The nanobody covered a patch of a Helotiales RlpA-like double-psi beta-barrel protein, where an exposed strand rich in aromatic residues lies beside a short helix and several loops. All structures and outcomes here were predicted by a model, and none was tested experimentally.

Target sequence: MTYYEAGLGACGLTNNGTTDKVVALPHVLMGPLSNTNPYCGKTITIKCPSTGKTTTATVVDKCMGCNDYAIDLSNAAFLDLDELAIGRTNATWWFN

Starting nanobody: QVQLQESGGGLVQAGSSLRLACAATGSIFSYVPMGWYRQAPGKQRGMVAIIRDDGKTYYADSVKGRFTISRDNAKNTVYLQMNSLKPEDTATYYCHALFNIEEDGDIIVGGYWGQGTQVTVSS

Structure prediction before any mutation:
């Protein structure tokens, strides 16, 4: 998992990444649709194995630079799991 | 292990209809968006139709009004009814979904594609 500056996302919503627990999924997994993407509004649970912490986030964006199952979190969601200074760490995640 | 198996492809004349089916097998613990993609030779794989677990549907513009996606949750099967087929609909049709799976005591998400079924529409 990494983190990004949340704003206007591929789901057509604007989010504040400081307050909103939101996530961008890999674009290959979400497919080509914007604004009406089938995964928009679904929630995921995220587990950080190194800290043992979990959080939830709402799918609101596509991550164009994410490979495989890598996810890109808002600061609010990432801070539930680890410090921003780590930049990138392992995560597992699943749909609720 | 989750598997997606497509069926219903074939060779038909323009104006004909076909119904594709995609059956999901294995350990499936949640219903997620499922859908159909297609790829013609020399083209990129493109979305055709997707249906959410709540029944909401999404279609590519090129197939709106001709194709209908539906799902049978009791059978873990998604259908694509293809009416008024055109030669430009000729492609390999793939089923795709993301599923929660259990691996080594953890829950993770996995992405799954079927093997593909060929649809060929002659003029």
């Amino acid at each position: 998992m990494t983190y990004y500056e949340a704003g206007l996302g591929a789901c057509g919503l604007t989010n504040n990444g400081t307050t909103d627990k939101v996530v961008a999924l890999p674009h290959v997994l979400m497919g080509p649709l914007s604004n009406t993407n089938p995964y928009c509004g679904k929630t995921i649970t995220i587990k950080c194995p190194s800290t043992g912490k979990t959080t939830t986030a709402t799918v609101v964006d596509k991550c164009m630079g994410c490979n495989d199952y890598a996810i890109d979190l808002s600061n609010a969601a990432f801070l539930d799991l680890d410090e921003l200074a780590i930049g990138r760490t392992n995560a597992t995640w699943w749909f609720n | 292990q989750v598997q997606l198996q497509e069926s219903g492809g074939g060779l038909v004349q323009a104006g004909s209809s076909l119904r594709l089916a995609c059956a999901a097998t294995g350990s499936i613990f949640s219903y997620v968006p499922m859908g159909w993609y297609r790829q013609a030779p020399g083209k990129q794989r493109g979305m055709v139709a997707i249906i959410r677990d709540d029944g909401k549907t999404y279609y590519a513009d090129s197939v709106k009004g001709r194709f209908t996606i539906s799902r049978d949750n009791a059978k873990n099967t998604v259908y694509l009814q293809m009416n008024s087929l055109k030669p430009e609909d000729t492609a390999t049709y793939y089923c795709h979904a993301l599923f929660n799976i259990e691996e080594d005591g953890d829950i993770i998400v996995g992405g799954y594609w079927g093997q593909g079924t060929q649809v060929t529409v002659s003029s």

Numbering runs sequentially along each chain and follows no antibody scheme. Every mutation was in the binder and was made on the running best, initially the starting nanobody.

## Round 1

Ile107→Tyr altered a CDR3 residue that rested against the target's Trp94. Computed binding was essentially unchanged, and the mutation was not kept. Tyrosine met the same tryptophan, so the aromatic ring apparently added little.

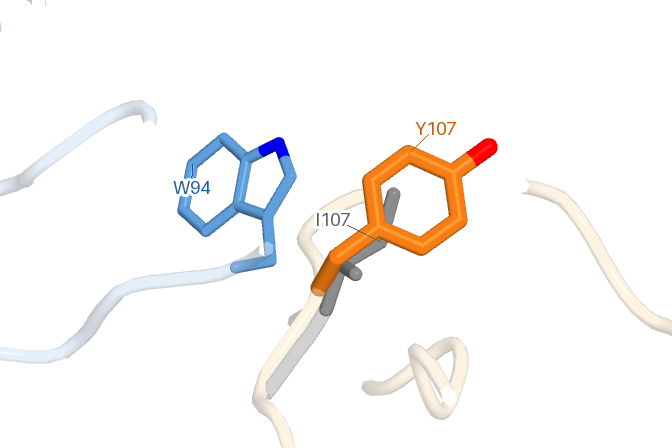
Ile107→Tyr beside the target's Trp94, with the old side chain gray, the new one orange and target residues blue. Dashes in these pictures mark polar contacts in a single prediction; the description keeps to bonds found in a majority of the models.

## Round 2

Lys56→Ser + Val109→Pro + Gly110→Arg spanned CDR2 and CDR3. Lys56 had no stable partner, and Gly110 grazed the target's Tyr69. Val109 touched the target's Tyr69, Trp93 and Phe95, pairing backbone to backbone with Trp93.

Computed binding went down, and the set was dropped. The model could not place this variant reliably. Proline lacks an amide hydrogen and may have disrupted the pairing, though it was not tested alone.

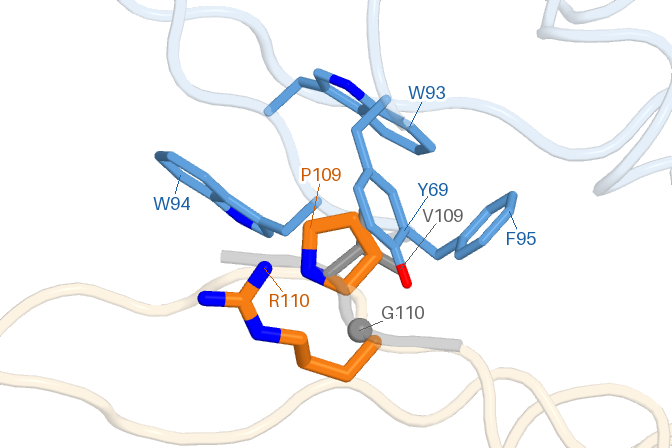
Val109→Pro and Gly110→Arg near the target's Tyr69, Trp93, Trp94 and Phe95.

## Round 3

Asp53→Tyr + Tyr58→Ile + Asn100→Arg replaced three interface residues. In CDR2, Asp53 formed a salt bridge with the target's Lys42, and Tyr58 lay across its Leu33, Thr36, Asn37 and Pro38. In CDR3, Asn100 touched the target's Trp94 and Phe95 and hydrogen-bonded to the Phe95 backbone.

Computed binding fell sharply, and the variant was discarded. No dependable pose emerged; losing the charge pair, the ring or the hydrogen bond could each have contributed.

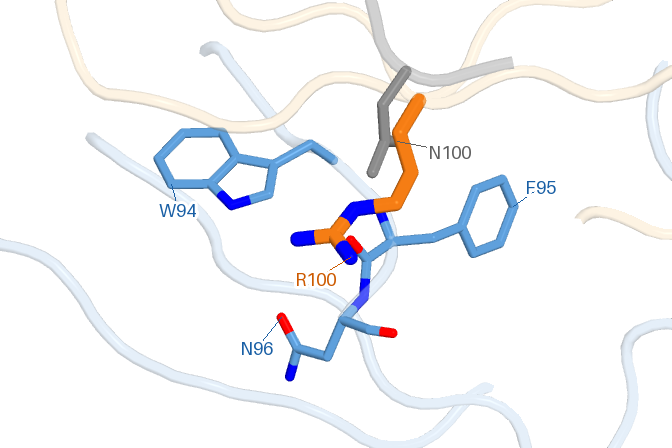
Asn100→Arg, overlaid on the earlier design's pose, near the target's Trp94, Phe95 and Asn96.

## Round 4

Pro33→Tyr + Glu103→Tyr + Gly111→Asp came next. Pro33, in CDR1, sat against the target's Pro38 and Tyr39. In CDR3, Glu103 had no lasting contact, while the Gly111 backbone hydrogen-bonded to the target's Tyr69.

The set lowered computed binding and was rejected. Its placement was uncertain. Tyrosine may have been too bulky at position 33, but the effects could not be separated.

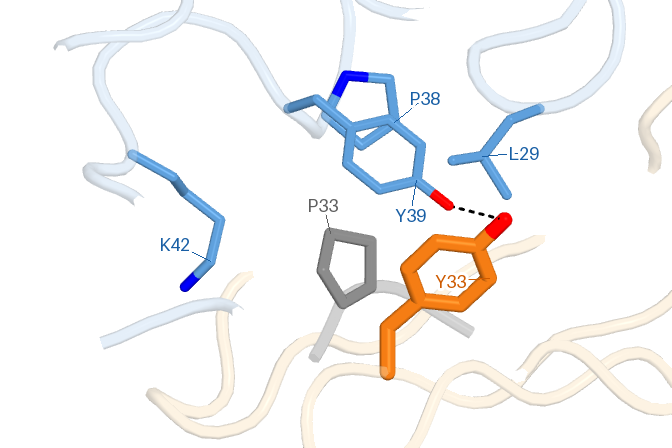
Pro33→Tyr near the target's Leu29, Pro38, Tyr39 and Lys42.

## Round 5

Tyr31→Trp + Asn100→Ile + Gly111→Trp changed a CDR1 residue that brushed the target's Lys42, along with the CDR3 residues bonded to its Phe95 and Tyr69.

A steep drop in computed binding ruled the set out, and the model found no convincing arrangement. Isoleucine cannot make asparagine's side-chain hydrogen bond, and either tryptophan might have caused crowding.

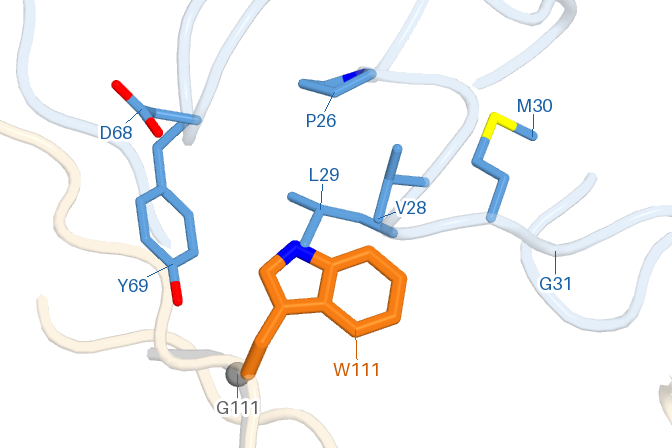
Gly111→Trp, overlaid on the earlier design's pose, near the target's Val28, Leu29, Asp68 and Tyr69.

## Round 6

Asn100→Trp by itself replaced the small amide that touched the target's Trp94 and bonded to its Phe95 backbone. Computed binding went far down, so asparagine stayed. Although the pose was unreliable, the result suggested that this site needs a compact polar group. Losing Asn100 could thus also explain rounds 3 and 5.

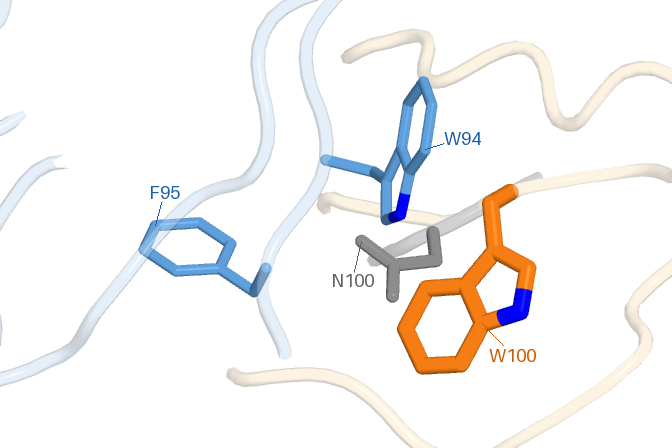
Asn100→Trp beside the target's Trp94 and Phe95.

## Round 7

Leu98→Phe changed a CDR3 side chain nestled among the target's Leu29, Tyr39 and Phe95. The fall in computed binding was large, and the mutation was abandoned. No trustworthy complex was obtained. This hydrophobic recess probably had too little room for a rigid ring.

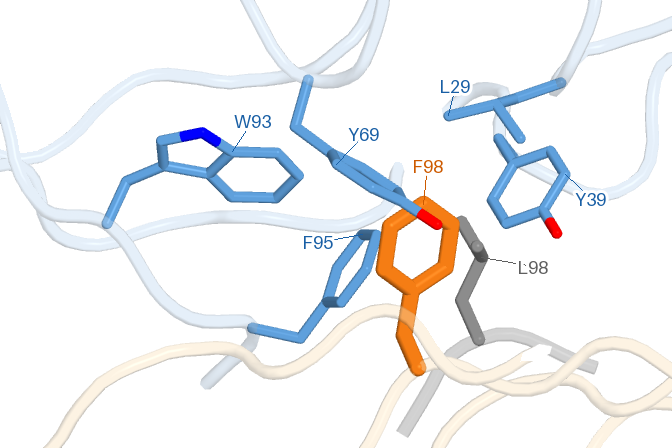
Leu98→Phe among the target's Leu29, Tyr39, Tyr69, Trp93 and Phe95.

## Round 8

Pro33→Thr replaced the CDR1 proline lying against the target's Pro38 and Tyr39. Computed binding went up, and this variant became the running best.

Threonine stayed against Tyr39 and added a hydrogen bond to it, while the binder's Arg52 lost its bond to the target's Cys40 backbone. A small hydroxyl-bearing side chain plausibly suited the tyrosine, which offers both a nonpolar ring and polar atoms.

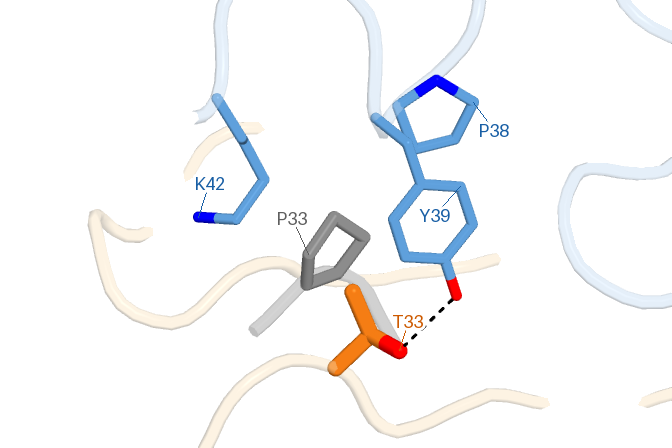
Pro33→Thr near the target's Pro38, Tyr39 and Lys42.

## Round 9

Ile50→Thr + Leu98→Gly + Ile108→Tyr altered three aliphatic residues. Ile50, in CDR2, touched the target's Pro38, Leu98 occupied the recess by its Leu29, Tyr39 and Phe95, and Ile108, in CDR3, met its Thr92.

Computed binding dropped heavily, and the set was not kept. The binder's position was poorly defined. Stripping nonpolar surface from positions 50 and 98 was a possible cause, but neither change was isolated.

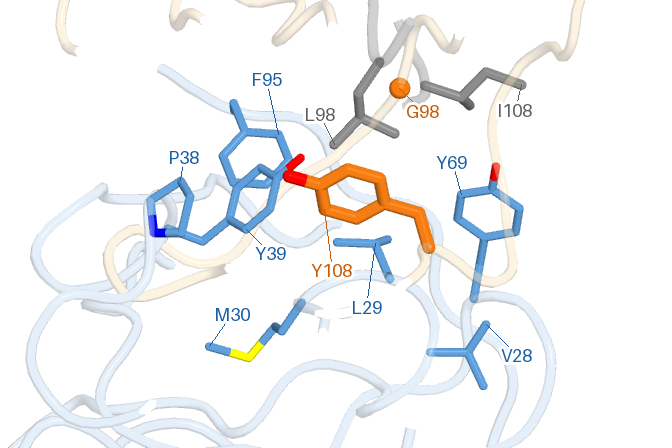
Leu98→Gly and Ile108→Tyr, overlaid on the earlier design's pose, with the target's Leu29, Tyr39, Tyr69 and Phe95.

## Round 10

Leu98→Val shortened the side chain facing the target's Leu29, Tyr39 and Phe95. This raised computed binding and gave a new running best.

Valine retained only the Phe95 contact, and the binder's Val32 gained one with the target's Lys42. Taken with the phenylalanine result, this suggested a tight site where a smaller hydrophobic residue let the surfaces settle together.

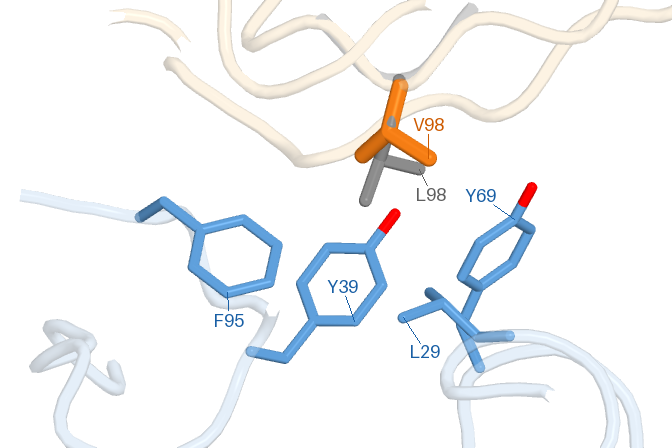
Leu98→Val among the target's Leu29, Tyr39, Tyr69 and Phe95.

## Round 11

Tyr58→Ser removed the CDR2 ring covering the target's Leu33, Thr36, Asn37 and Pro38. Computed binding declined, and tyrosine was retained. Serine only skimmed that loop, although the binder's Val98 now reached the target's Leu29. The short side chain probably covered too little surface.

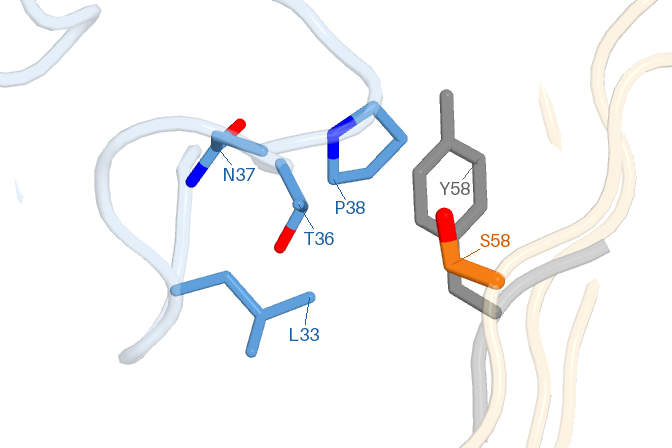
Tyr58→Ser near the target's Leu33, Thr36, Asn37 and Pro38.

## Round 12

Tyr58→Asn put an amide in place of the same loop-covering ring. Down went computed binding, leaving the running best as it was.

Asparagine touched the target's Leu33 and hydrogen-bonded to its Thr36 backbone. Elsewhere, the binder's Met47 and Arg52 lost contact with the target's Pro32 and Lys42, respectively. The new bond apparently could not replace a broad ring against Pro38.

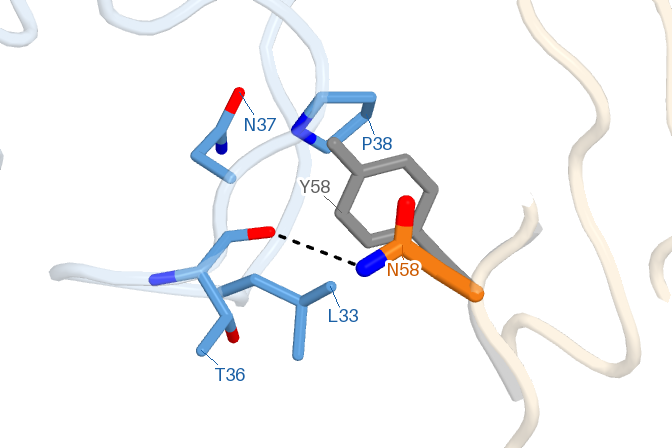
Tyr58→Asn near the target's Leu33, Thr36, Asn37 and Pro38.

## Round 13

Ile107→Leu exchanged the residue on the target's Trp94 for its isomer. Computed binding held level, and isoleucine stayed.

Leucine kept that contact, while the binder's Val98 gained the target's Leu29 and its Ile108 left the target's Thr92. As in round 1, Trp94 seemed to accept nonpolar partners of differing shape.

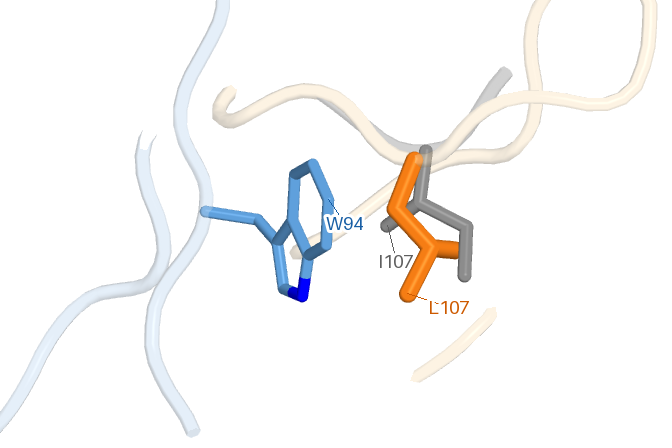
Ile107→Leu beside the target's Trp94.

## Round 14

Thr57→Leu + Gly110→Arg + Gly111→Leu changed a CDR2 residue with no stable partner and two CDR3 glycines. Gly110 grazed the target's Tyr69, and Gly111 bonded to it through the backbone.

Computed binding rose, and all three mutations entered the running best. Arg110 and Leu111 both lay against Tyr69, the backbone bond survived, and Leu57 still had no steady contact. The binder's Val98 regained the target's Tyr39, while its Tyr58, Asn100 and Val109 lost packing against the target's Asn37, Phe95 and Tyr69, respectively.

Fuller coverage of Tyr69 was a plausible reason, though no single mutation could be credited. The acceptance of Arg110 also pointed more strongly to Pro109 in round 2.

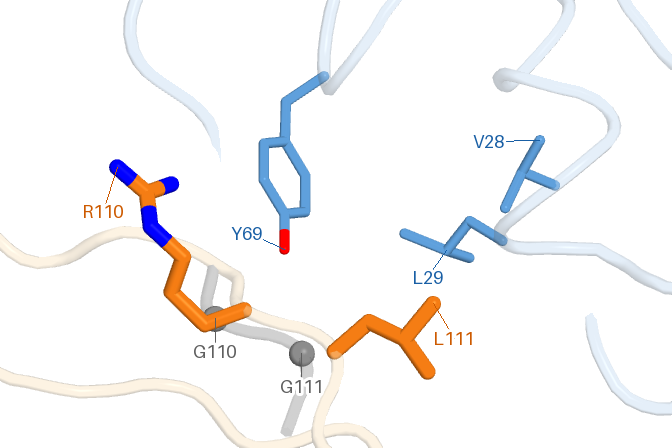
Gly110→Arg and Gly111→Leu near the target's Val28, Leu29 and Tyr69.

## Round 15

Asp53→Asn + Val98→Asp + Val109→Leu altered the partner of the target's Lys42, the valine against its Tyr39 and Phe95, and the valine that paired with its Trp93 and touched Phe95.

Computed binding plunged, and the set was dropped. No credible pose was found. Burying a charge among aromatic rings was a likely cost, as was neutralizing the salt bridge, but their shares were unresolved.

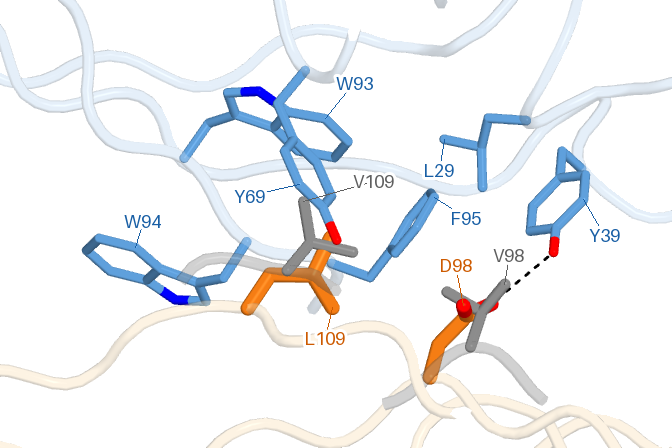
Val98→Asp and Val109→Leu near the target's Leu29, Tyr39, Trp93 and Phe95.

## Round 16

Thr33→Val + Asn100→Tyr + Val109→Phe replaced residues hydrogen-bonded to the target's Tyr39, Phe95 and Trp93, respectively, the last through its backbone.

The variant was rejected after a large decrease in computed binding. Its docking was uncertain. The result resembled that of every other variant lacking Asn100, although the accompanying mutations may have contributed.

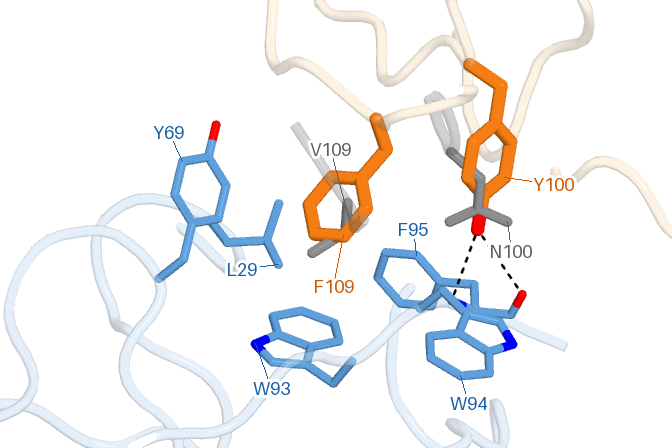
Asn100→Tyr and Val109→Phe near the target's Tyr69, Trp93, Trp94 and Phe95.

## Round 17

Tyr58→Phe removed the hydroxyl from a ring that by then rested on the target's Pro38. Computed binding hardly moved, and the mutation was not adopted. Phenylalanine touched the target's Thr36 and Pro38. Set against serine and asparagine, this implied that the ring mattered more than the hydroxyl.

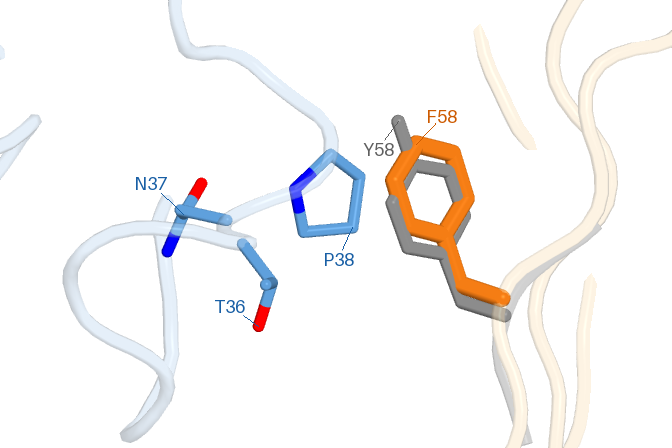
Tyr58→Phe near the target's Thr36, Asn37 and Pro38.

## Round 18

Thr33→Leu + Ile108→Val + Leu111→Asp changed the residue bonded to the target's Tyr39, the one touching its Thr92, and the one packed against and bonded to its Tyr69. Computed binding stayed about the same, so the running best stood.

The binder's Leu33 touched Tyr39 without a hydrogen bond, and Val108 still met Thr92. Asp111 kept the backbone bond, added another bond to Tyr69 and touched the target's Leu29. The binder's Met47 and Arg52 lost packing against the target's Leu33 and Pro38. Gains and losses may have canceled, or these positions may simply be tolerant.

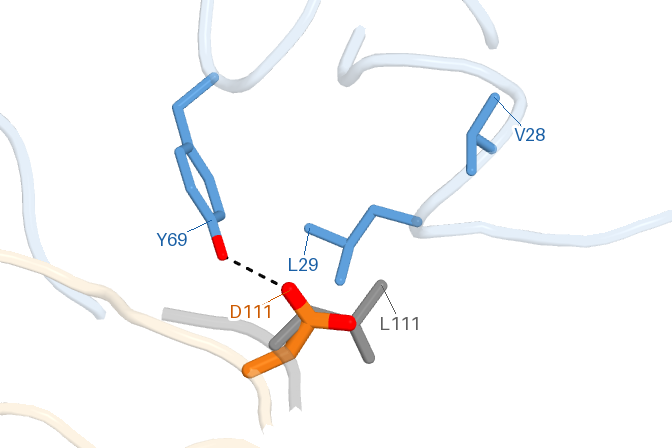
Leu111→Asp near the target's Val28, Leu29 and Tyr69.

## The resulting design

The best design was that of round 14, carrying Pro33→Thr + Thr57→Leu + Leu98→Val + Gly110→Arg + Gly111→Leu. Its computed binding was far above that of the start, and its predicted interface was moderately confident.

Final nanobody: QVQLQESGGGLVQAGSSLRLACAATGSIFSYVTMGWYRQAPGKQRGMVAIIRDDGKLYYADSVKGRFTISRDNAKNTVYLQMNSLKPEDTATYYCHAVFNIEEDGDIIVRLYWGQGTQVTVSS

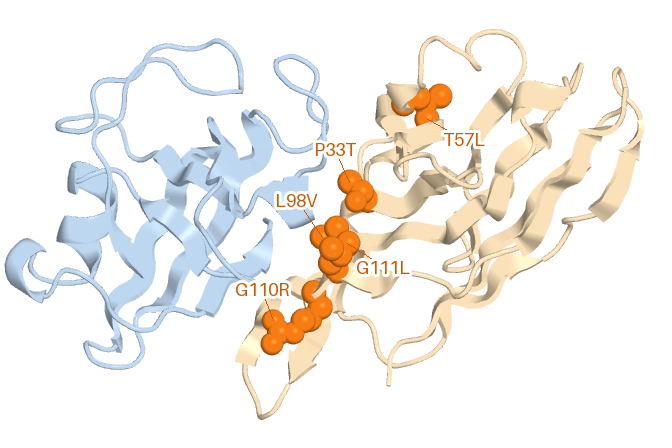
The whole final complex, with the target pale blue, the binder pale orange and side chains that differ from the start as orange spheres.

Along the target's aromatic strand, the predictions favored keeping the binder's Asn100 bonded to the Phe95 backbone and Val109 paired with Trp93. They favored a small hydrophobic residue at binder position 98, against the target's Tyr39 and Phe95, and an aromatic ring at 58, over its Pro38. Threonine suited position 33, although its hydrogen bond to Tyr39 was not shown to be essential.

At the target's Tyr69, the favored design combined side-chain packing from binder positions 110 and 111 with a backbone hydrogen bond. Position 107 accepted isoleucine, leucine or tyrosine. The binder's Asp53 and Asp106 formed modeled salt bridges with the target's Lys42 and Lys47, though neither was tested alone.

The predictions argued most clearly against aromatic bulk at binder positions 98 and 100 and small polar residues at 58. On the weaker evidence of combined mutations, they also disfavored glycine or a charge at 98, loss of the acid at 53, and proline or larger side chains at 109.